Student: Which surface of the target does this nanobody cover?

Tutor: Mainly a helical face of an ANTAR domain-containing protein from Actinomycetes, where glutamates lie among alanines and aromatic side chains. All structures and binding outcomes here are computed, not measured.

Student: Here are the sequences, numbered sequentially along each chain.

Target: MTVLLDDAVTSALSHIRTGSPEHVREDLREALTSTGPVPREAIAYVEAADEHLAYGEVMEARMLLTVAHRLLAPSPLQPAAVQPAVVLPTQVSPPTTPIRV

Starting nanobody: QVKLQESGGGLVQPGESLTLSCAVSVRISGSWTLGWYRQAPGKQREMVASIFGRSLINYLDSVKGRFTVSRDNTKNTVKLQMNSLKPEDTAIYYCNANNPLGGLRYDYWGQGTQVTVSS

Folding the sequences together gives this model.
């Protein structure tokens, strides 16, 4: 049975505040294995969200799933040319020389 | 503080292979963008490979099919497998990590490792 990734992301967003992270993760992973053609970026954001849920990091997962949801919508979206996590805080481009932290 | 440490550089002949490794001092979360950049003498730094999540991978056109980036979250490492090396691949290779969840304005960078390909 094919599970639409958009439906799984929408369901996950509904349950992530009140539900079990384990059930949300299981649903997302199932959708990822059975999904039809979707943008590569949407898949990557769902995978990243799943990883954060493994650590109980619900707020980070919600942010990533919100981006995935927008990427799965039929309306035009601005692709992330440099910044895959567009919904997250703004990042500047790397300088031409390395910076040590 | 986050530290990145590259290893695996060296002197090789054309057609040979090298594996670069980058150890990250903290857990690599799913939202990190990890990658490799290089800078040849007298040239501007250029992105060689990047990876976000498990499956969003991009390469510089001139290295596609020869280089492979991967991440190992259990070891907090990023690797660059470089096959079929050419003299034009000679450069200092830098590991890069971007942590968007920290609100930081800058990426994290390693010190670089020299790769020299000469006949």

Does G30A enhance predicted binding?

Tutor: No, it is essentially unaltered. This CDR1 position keeps its backbone hydrogen bond to the target's Glu51, and the new methyl group rests against that residue and Ala48 without evident benefit. The starting design remains the reference, the best so far, on which each candidate is built.

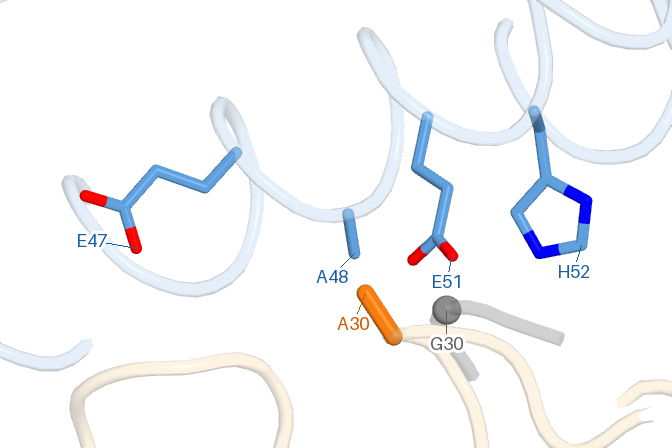
G30A near target Ala48 and Glu51, with the old side chain gray, the new one orange and target residues blue. Throughout, dashed lines are the polar contacts of just the one model drawn; the discussion ignores those that don't recur across predictions.

Student: Would Y108F hurt the binder's predicted grip?

Tutor: No, it should hold steady. The pose shifts, but this CDR3 ring makes no lasting target contact with or without its hydroxyl.

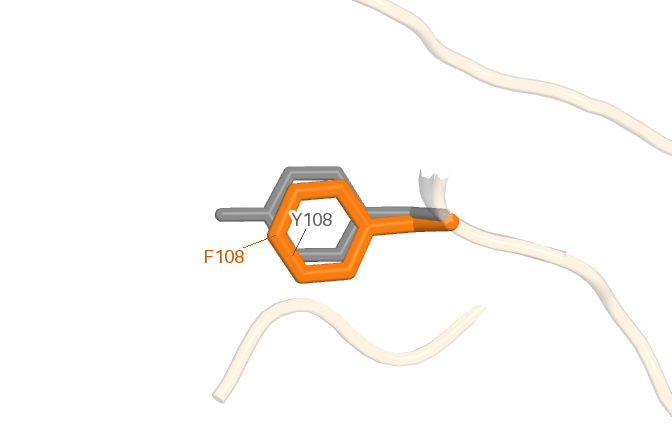
Y108F, with the old binder laid onto the new pose and no target residue close enough to draw.

Student: Does Y106H leave predicted binding unchanged?

Tutor: Yes, about unchanged. The binder moves, but neither tyrosine nor the smaller histidine steadily engages the target from this CDR3 position.

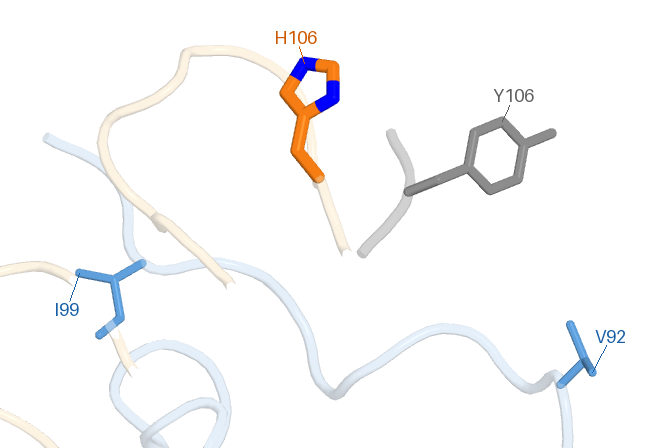
Y106H with target Val92 and Ile99.

Student: How would you classify L104V?

Tutor: Neutral, as predicted. Shortening this CDR3 side chain alters the pose, but leucine has no stable contact to lose and valine gains none.

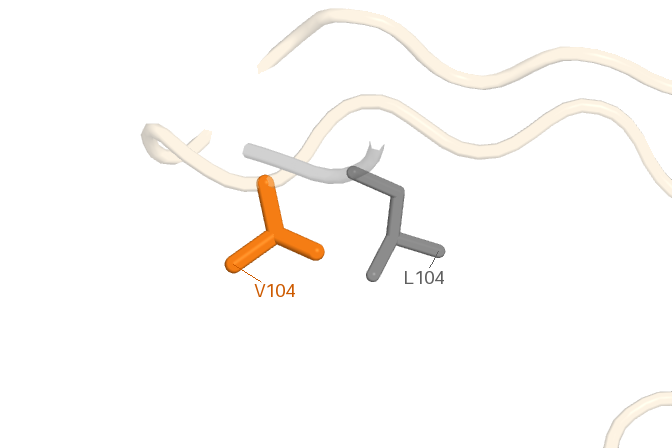
L104V, with the old binder laid onto the new pose and no target residue within drawing range.

Student: With N98H as the only difference, would binding remain the same?

Tutor: Yes, it is expected to, despite a changed pose. Neither the amide nor the imidazole finds a steady target partner from CDR3.

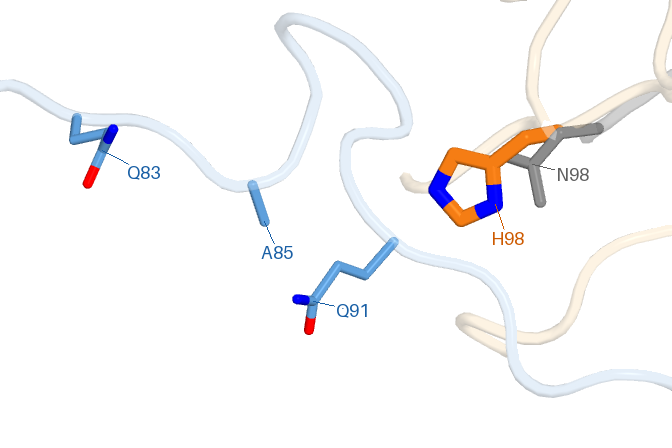
N98H with target Gln83, Ala85 and Gln91.

Student: Does Y106W enhance binding?

Tutor: No, predicted binding is much the same. The pose changes, yet even this larger ring settles on nothing in the target.

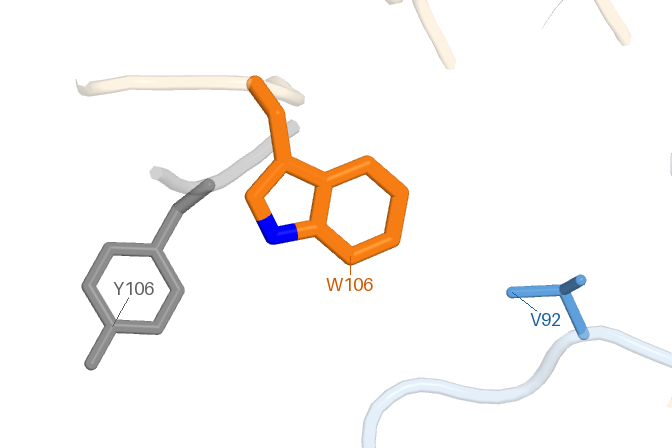
Y106W near target Val92, with the old binder laid onto the new pose.

Student: Would S29N weaken the grip?

Tutor: No, it should hold. In CDR1, serine only grazes the target's Glu51 and His52. Asparagine lies against His52 and hydrogen-bonds to it in a shifted pose, but an exposed hydrogen bond may do little more than replace one with water.

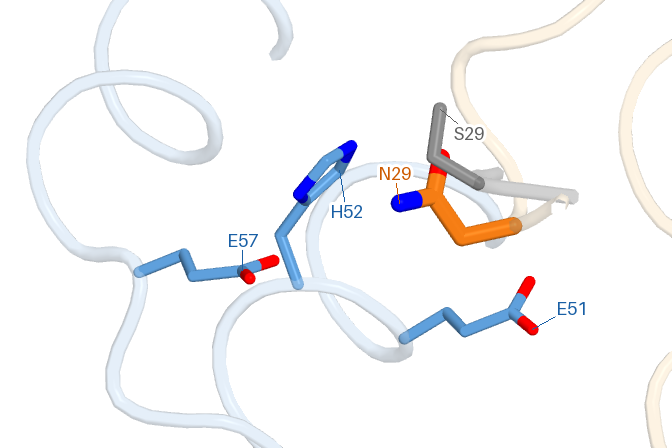
S29N with target Glu51, His52 and Glu57.

Student: Does S29T leave binding unchanged?

Tutor: Yes, effectively, in the prediction. As the pose adjusts, threonine also bonds to the target's His52 and presses against both it and Tyr55. Extra contacts need not mean a better design.

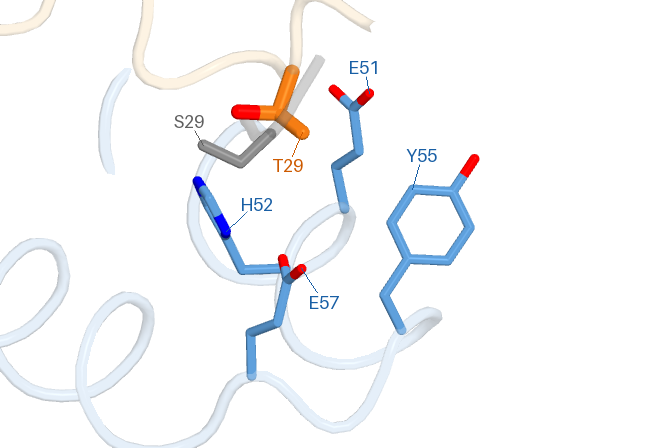
S29T with target Glu51, His52, Tyr55 and Glu57.

Student: Is N98A affinity-enhancing, affinity-reducing or neutral?

Tutor: Predicted neutral. Alanine, like asparagine, has no steady target contact, so the amide seems dispensable. The reference is still the starting design.

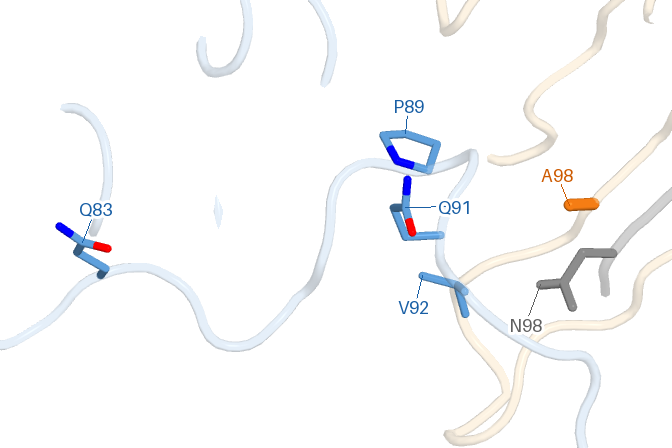
N98A with target Gln83, Pro89, Gln91 and Val92.

Student: If F52V were the only change, would binding stay the same?

Tutor: No, it is predicted to decrease. The binder's Phe52, in CDR2, covers the target's Ala44 and Tyr45. With valine, no reliable pose emerges, so new contacts cannot be read. Presumably it is too short to replace the ring on that nonpolar patch.

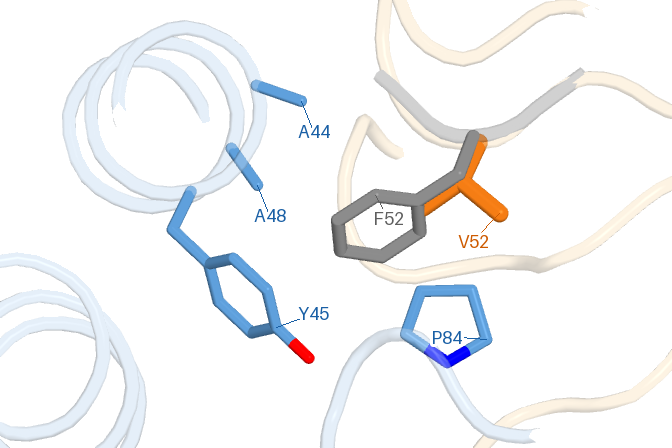
F52V laid onto the earlier design's pose, with target Ala44, Tyr45 and Ala48.

Student: Does P100L enhance binding?

Tutor: Yes, the prediction improves. Proline in CDR3 only brushes the target's Ala85, whereas leucine reaches its Tyr45, probably burying more of that ring. The pose shifts and the binder's Ser31 leaves the target's Leu64. This candidate becomes the reference.

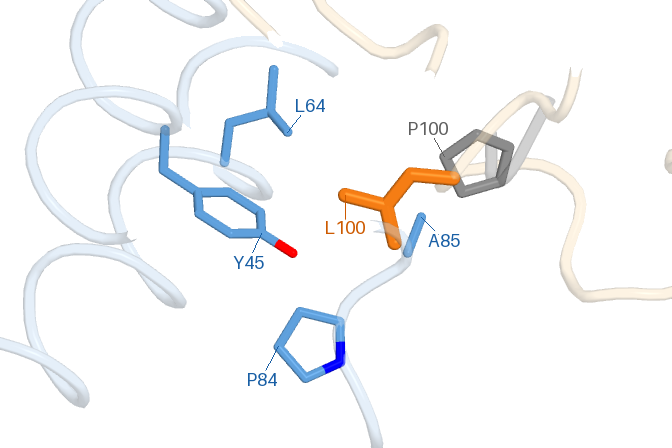
P100L with target Tyr45, Leu64 and Ala85, the old binder laid onto the new pose.

Student: Would S31W hurt the grip?

Tutor: Yes, it is expected to weaken binding. The binder's Ser31, in CDR1, makes a backbone hydrogen bond to the target's His52. Tryptophan yields no trustworthy pose, perhaps because its bulk cannot fit so near the helix. Serine stays.

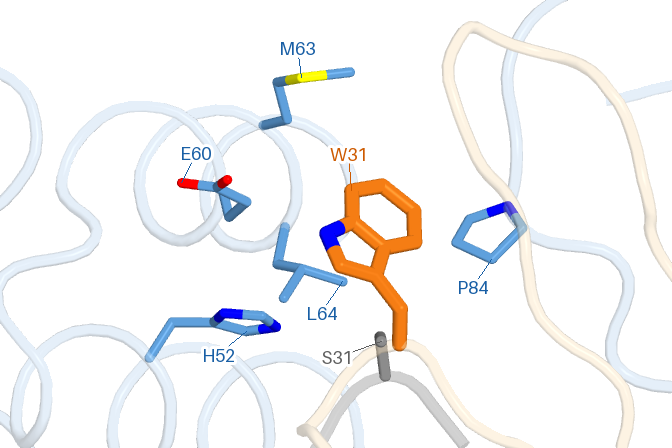
S31W with target His52, Glu60, Met63 and Leu64.

Student: Does T33V leave binding unchanged?

Tutor: No, predicted binding goes up. Neither residue at this CDR1 position steadily touches the target, so direct contacts don't explain it. In the shifted pose, the binder's Gly103 gains a backbone hydrogen bond to the target's Arg100, and the binder's Tyr106 leans on that arginine. Swapping a hydroxyl for a methyl may influence how the loops settle. Val33 joins Leu100 in the reference.

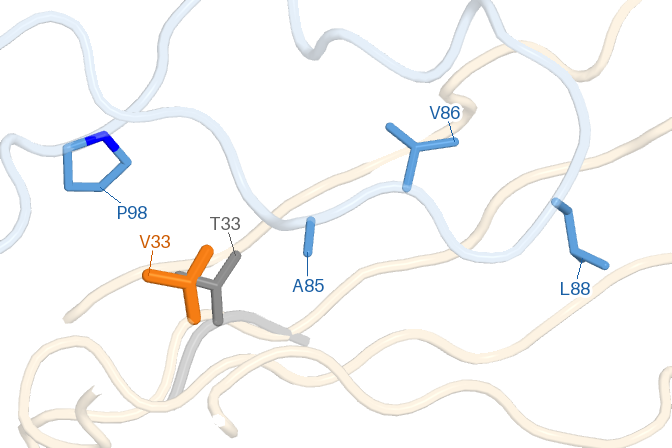
T33V with target Ala85, Val86, Leu88 and Pro98.

Student: How would you classify L104G?

Tutor: Neutral in the model. The binder's Leu104 now skims the target's Arg100, while glycine has no steady contact. The pose moves and the binder's Tyr106 also leaves that arginine, suggesting neither contact matters much. Leucine is retained.

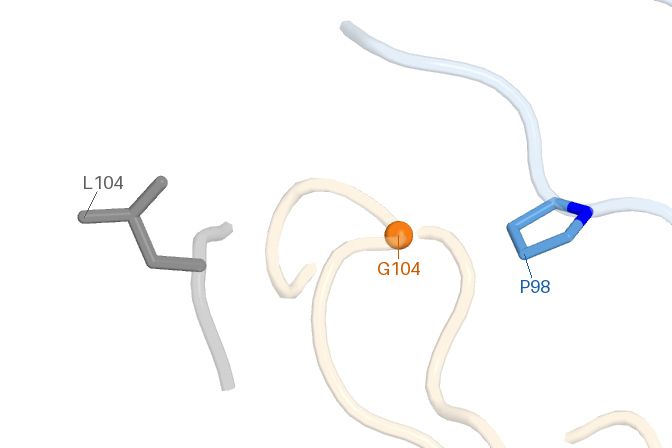
L104G near target Pro98, with the old binder laid onto the new pose.

Student: With G53N alone, would binding remain the same?

Tutor: No, it is computed to decrease. Glycine in CDR2 lightly touches the target's Ala44 and Glu47. Asparagine presses on Glu47, and the pose shifts. The binder's Ser55 gains the target's Ile43 and Ala44, but its Leu56 loses Ala44, and its Ile57 and Gly103 lose backbone hydrogen bonds to the target's Arg40 and Arg100, respectively. The amide may be too large or polar here, and glycine stays.

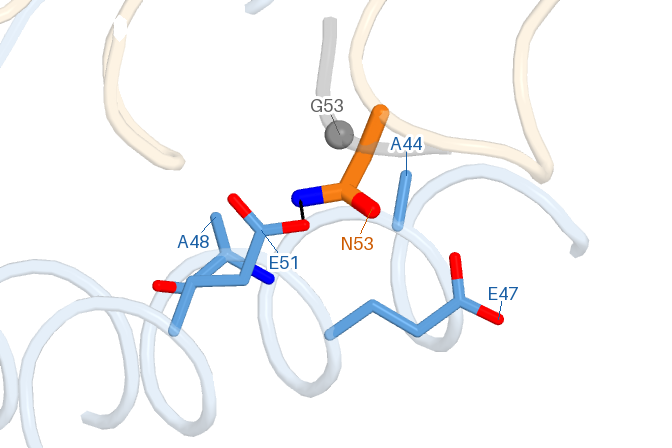
G53N with target Ala44, Glu47, Ala48 and Glu51.

Student: Does L100P enhance binding?

Tutor: No, it greatly reduces predicted binding. Restored proline scarcely reaches the target's Tyr45. In the altered pose, the binder's Ser31 regains the target's Leu64, but its Gly103 and Tyr106 both lose the target's Arg100. Leucine, which stays, probably anchors CDR3 through its reach, and may also permit a backbone shape that proline forbids.

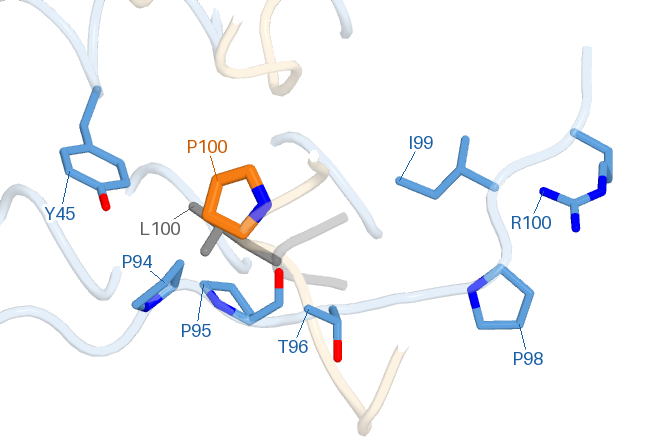
L100P with target Tyr45, Pro98 and Arg100.

Student: Would S31A hurt the grip?

Tutor: No, it should improve it. In the current reference, serine's side chain also touches and hydrogen-bonds to the target's His52. Alanine keeps only the backbone bond and meets the target's Leu64. Given the tryptophan result, this spot seems to suit something small and nonpolar.

The pose also rearranges, which may contribute. The binder's Ser29 trades a hydrogen bond with the target's His52 for packing against Glu51. Framework Arg71 forms a salt bridge to that glutamate, while the binder's Asn73 and Gly103 lose their hydrogen bonds to the target. Ala31 enters the reference.

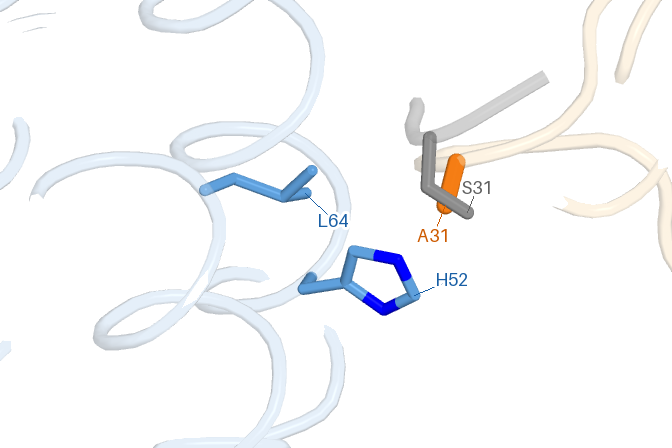
S31A with target His52 and Leu64.

Student: Does G53A leave binding unchanged?

Tutor: No, predicted binding rises. With a shift in pose, alanine nestles against the target's Ala44, Glu47 and Ala48, where glycine made only glancing contact. A methyl probably fills a gap that accommodates asparagine poorly. This becomes the reference.

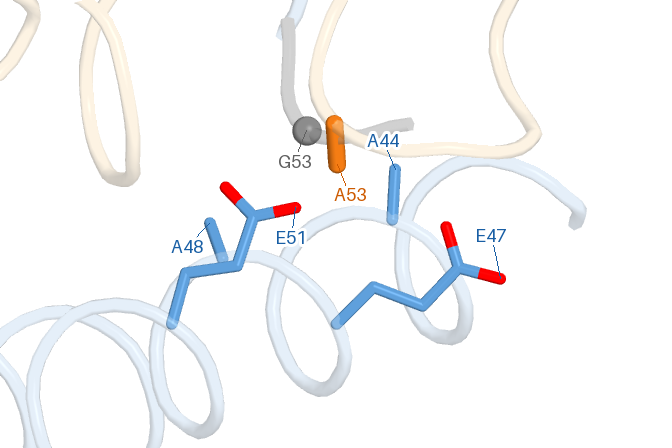
G53A with target Ala44, Glu47, Ala48 and Glu51.

Student: Which design is best overall?

Tutor: S31A+T33V+G53A+P100L, which is predicted to bind far better than the start and has a confidently modelled interface.

Its sequence is: QVKLQESGGGLVQPGESLTLSCAVSVRISGAWVLGWYRQAPGKQREMVASIFARSLINYLDSVKGRFTVSRDNTKNTVKLQMNSLKPEDTAIYYCNANNLLGGLRYDYWGQGTQVTVSS

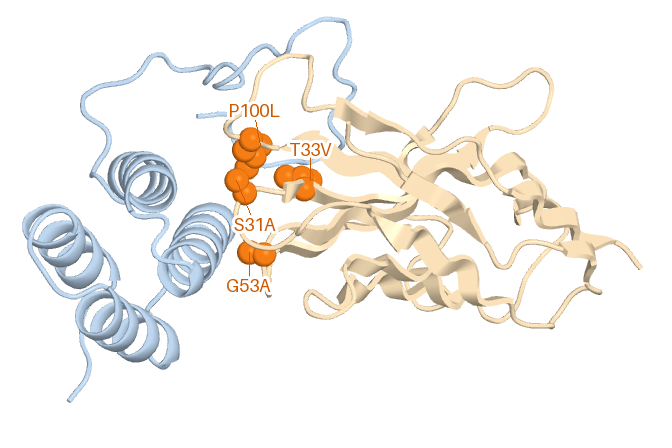
The final complex, with the target pale blue, the binder pale orange and the substituted side chains as orange spheres.

Student: What does this target want from a binder?

Tutor: The predictions favor nonpolar side chains sized to the helical face. The target's Ala44, Tyr45 and Ala48 take an aromatic ring at binder position 52, a methyl at 53 and a leucine at 100. Alanine suits binder position 31, beside the target's Leu64, and valine helps at 33, apparently indirectly.

Around these, the binder's Arg27, Arg54 and Arg71 pair with the target's Glu57, Glu47 and Glu51, respectively. Its Leu56 rests on the target's Arg40, Glu41 and Ala44, and its Leu101 on Glu60, Met63, Leu64 and Val101, though none of these binder positions is tested by substitution.

The predictions argue against tryptophan at binder position 31, valine at 52, asparagine at 53 and proline at 100. The substitutions tried at 29, 30, 98, 104, 106 and 108 make little difference, so they favor concentrating on a close fit against the helices.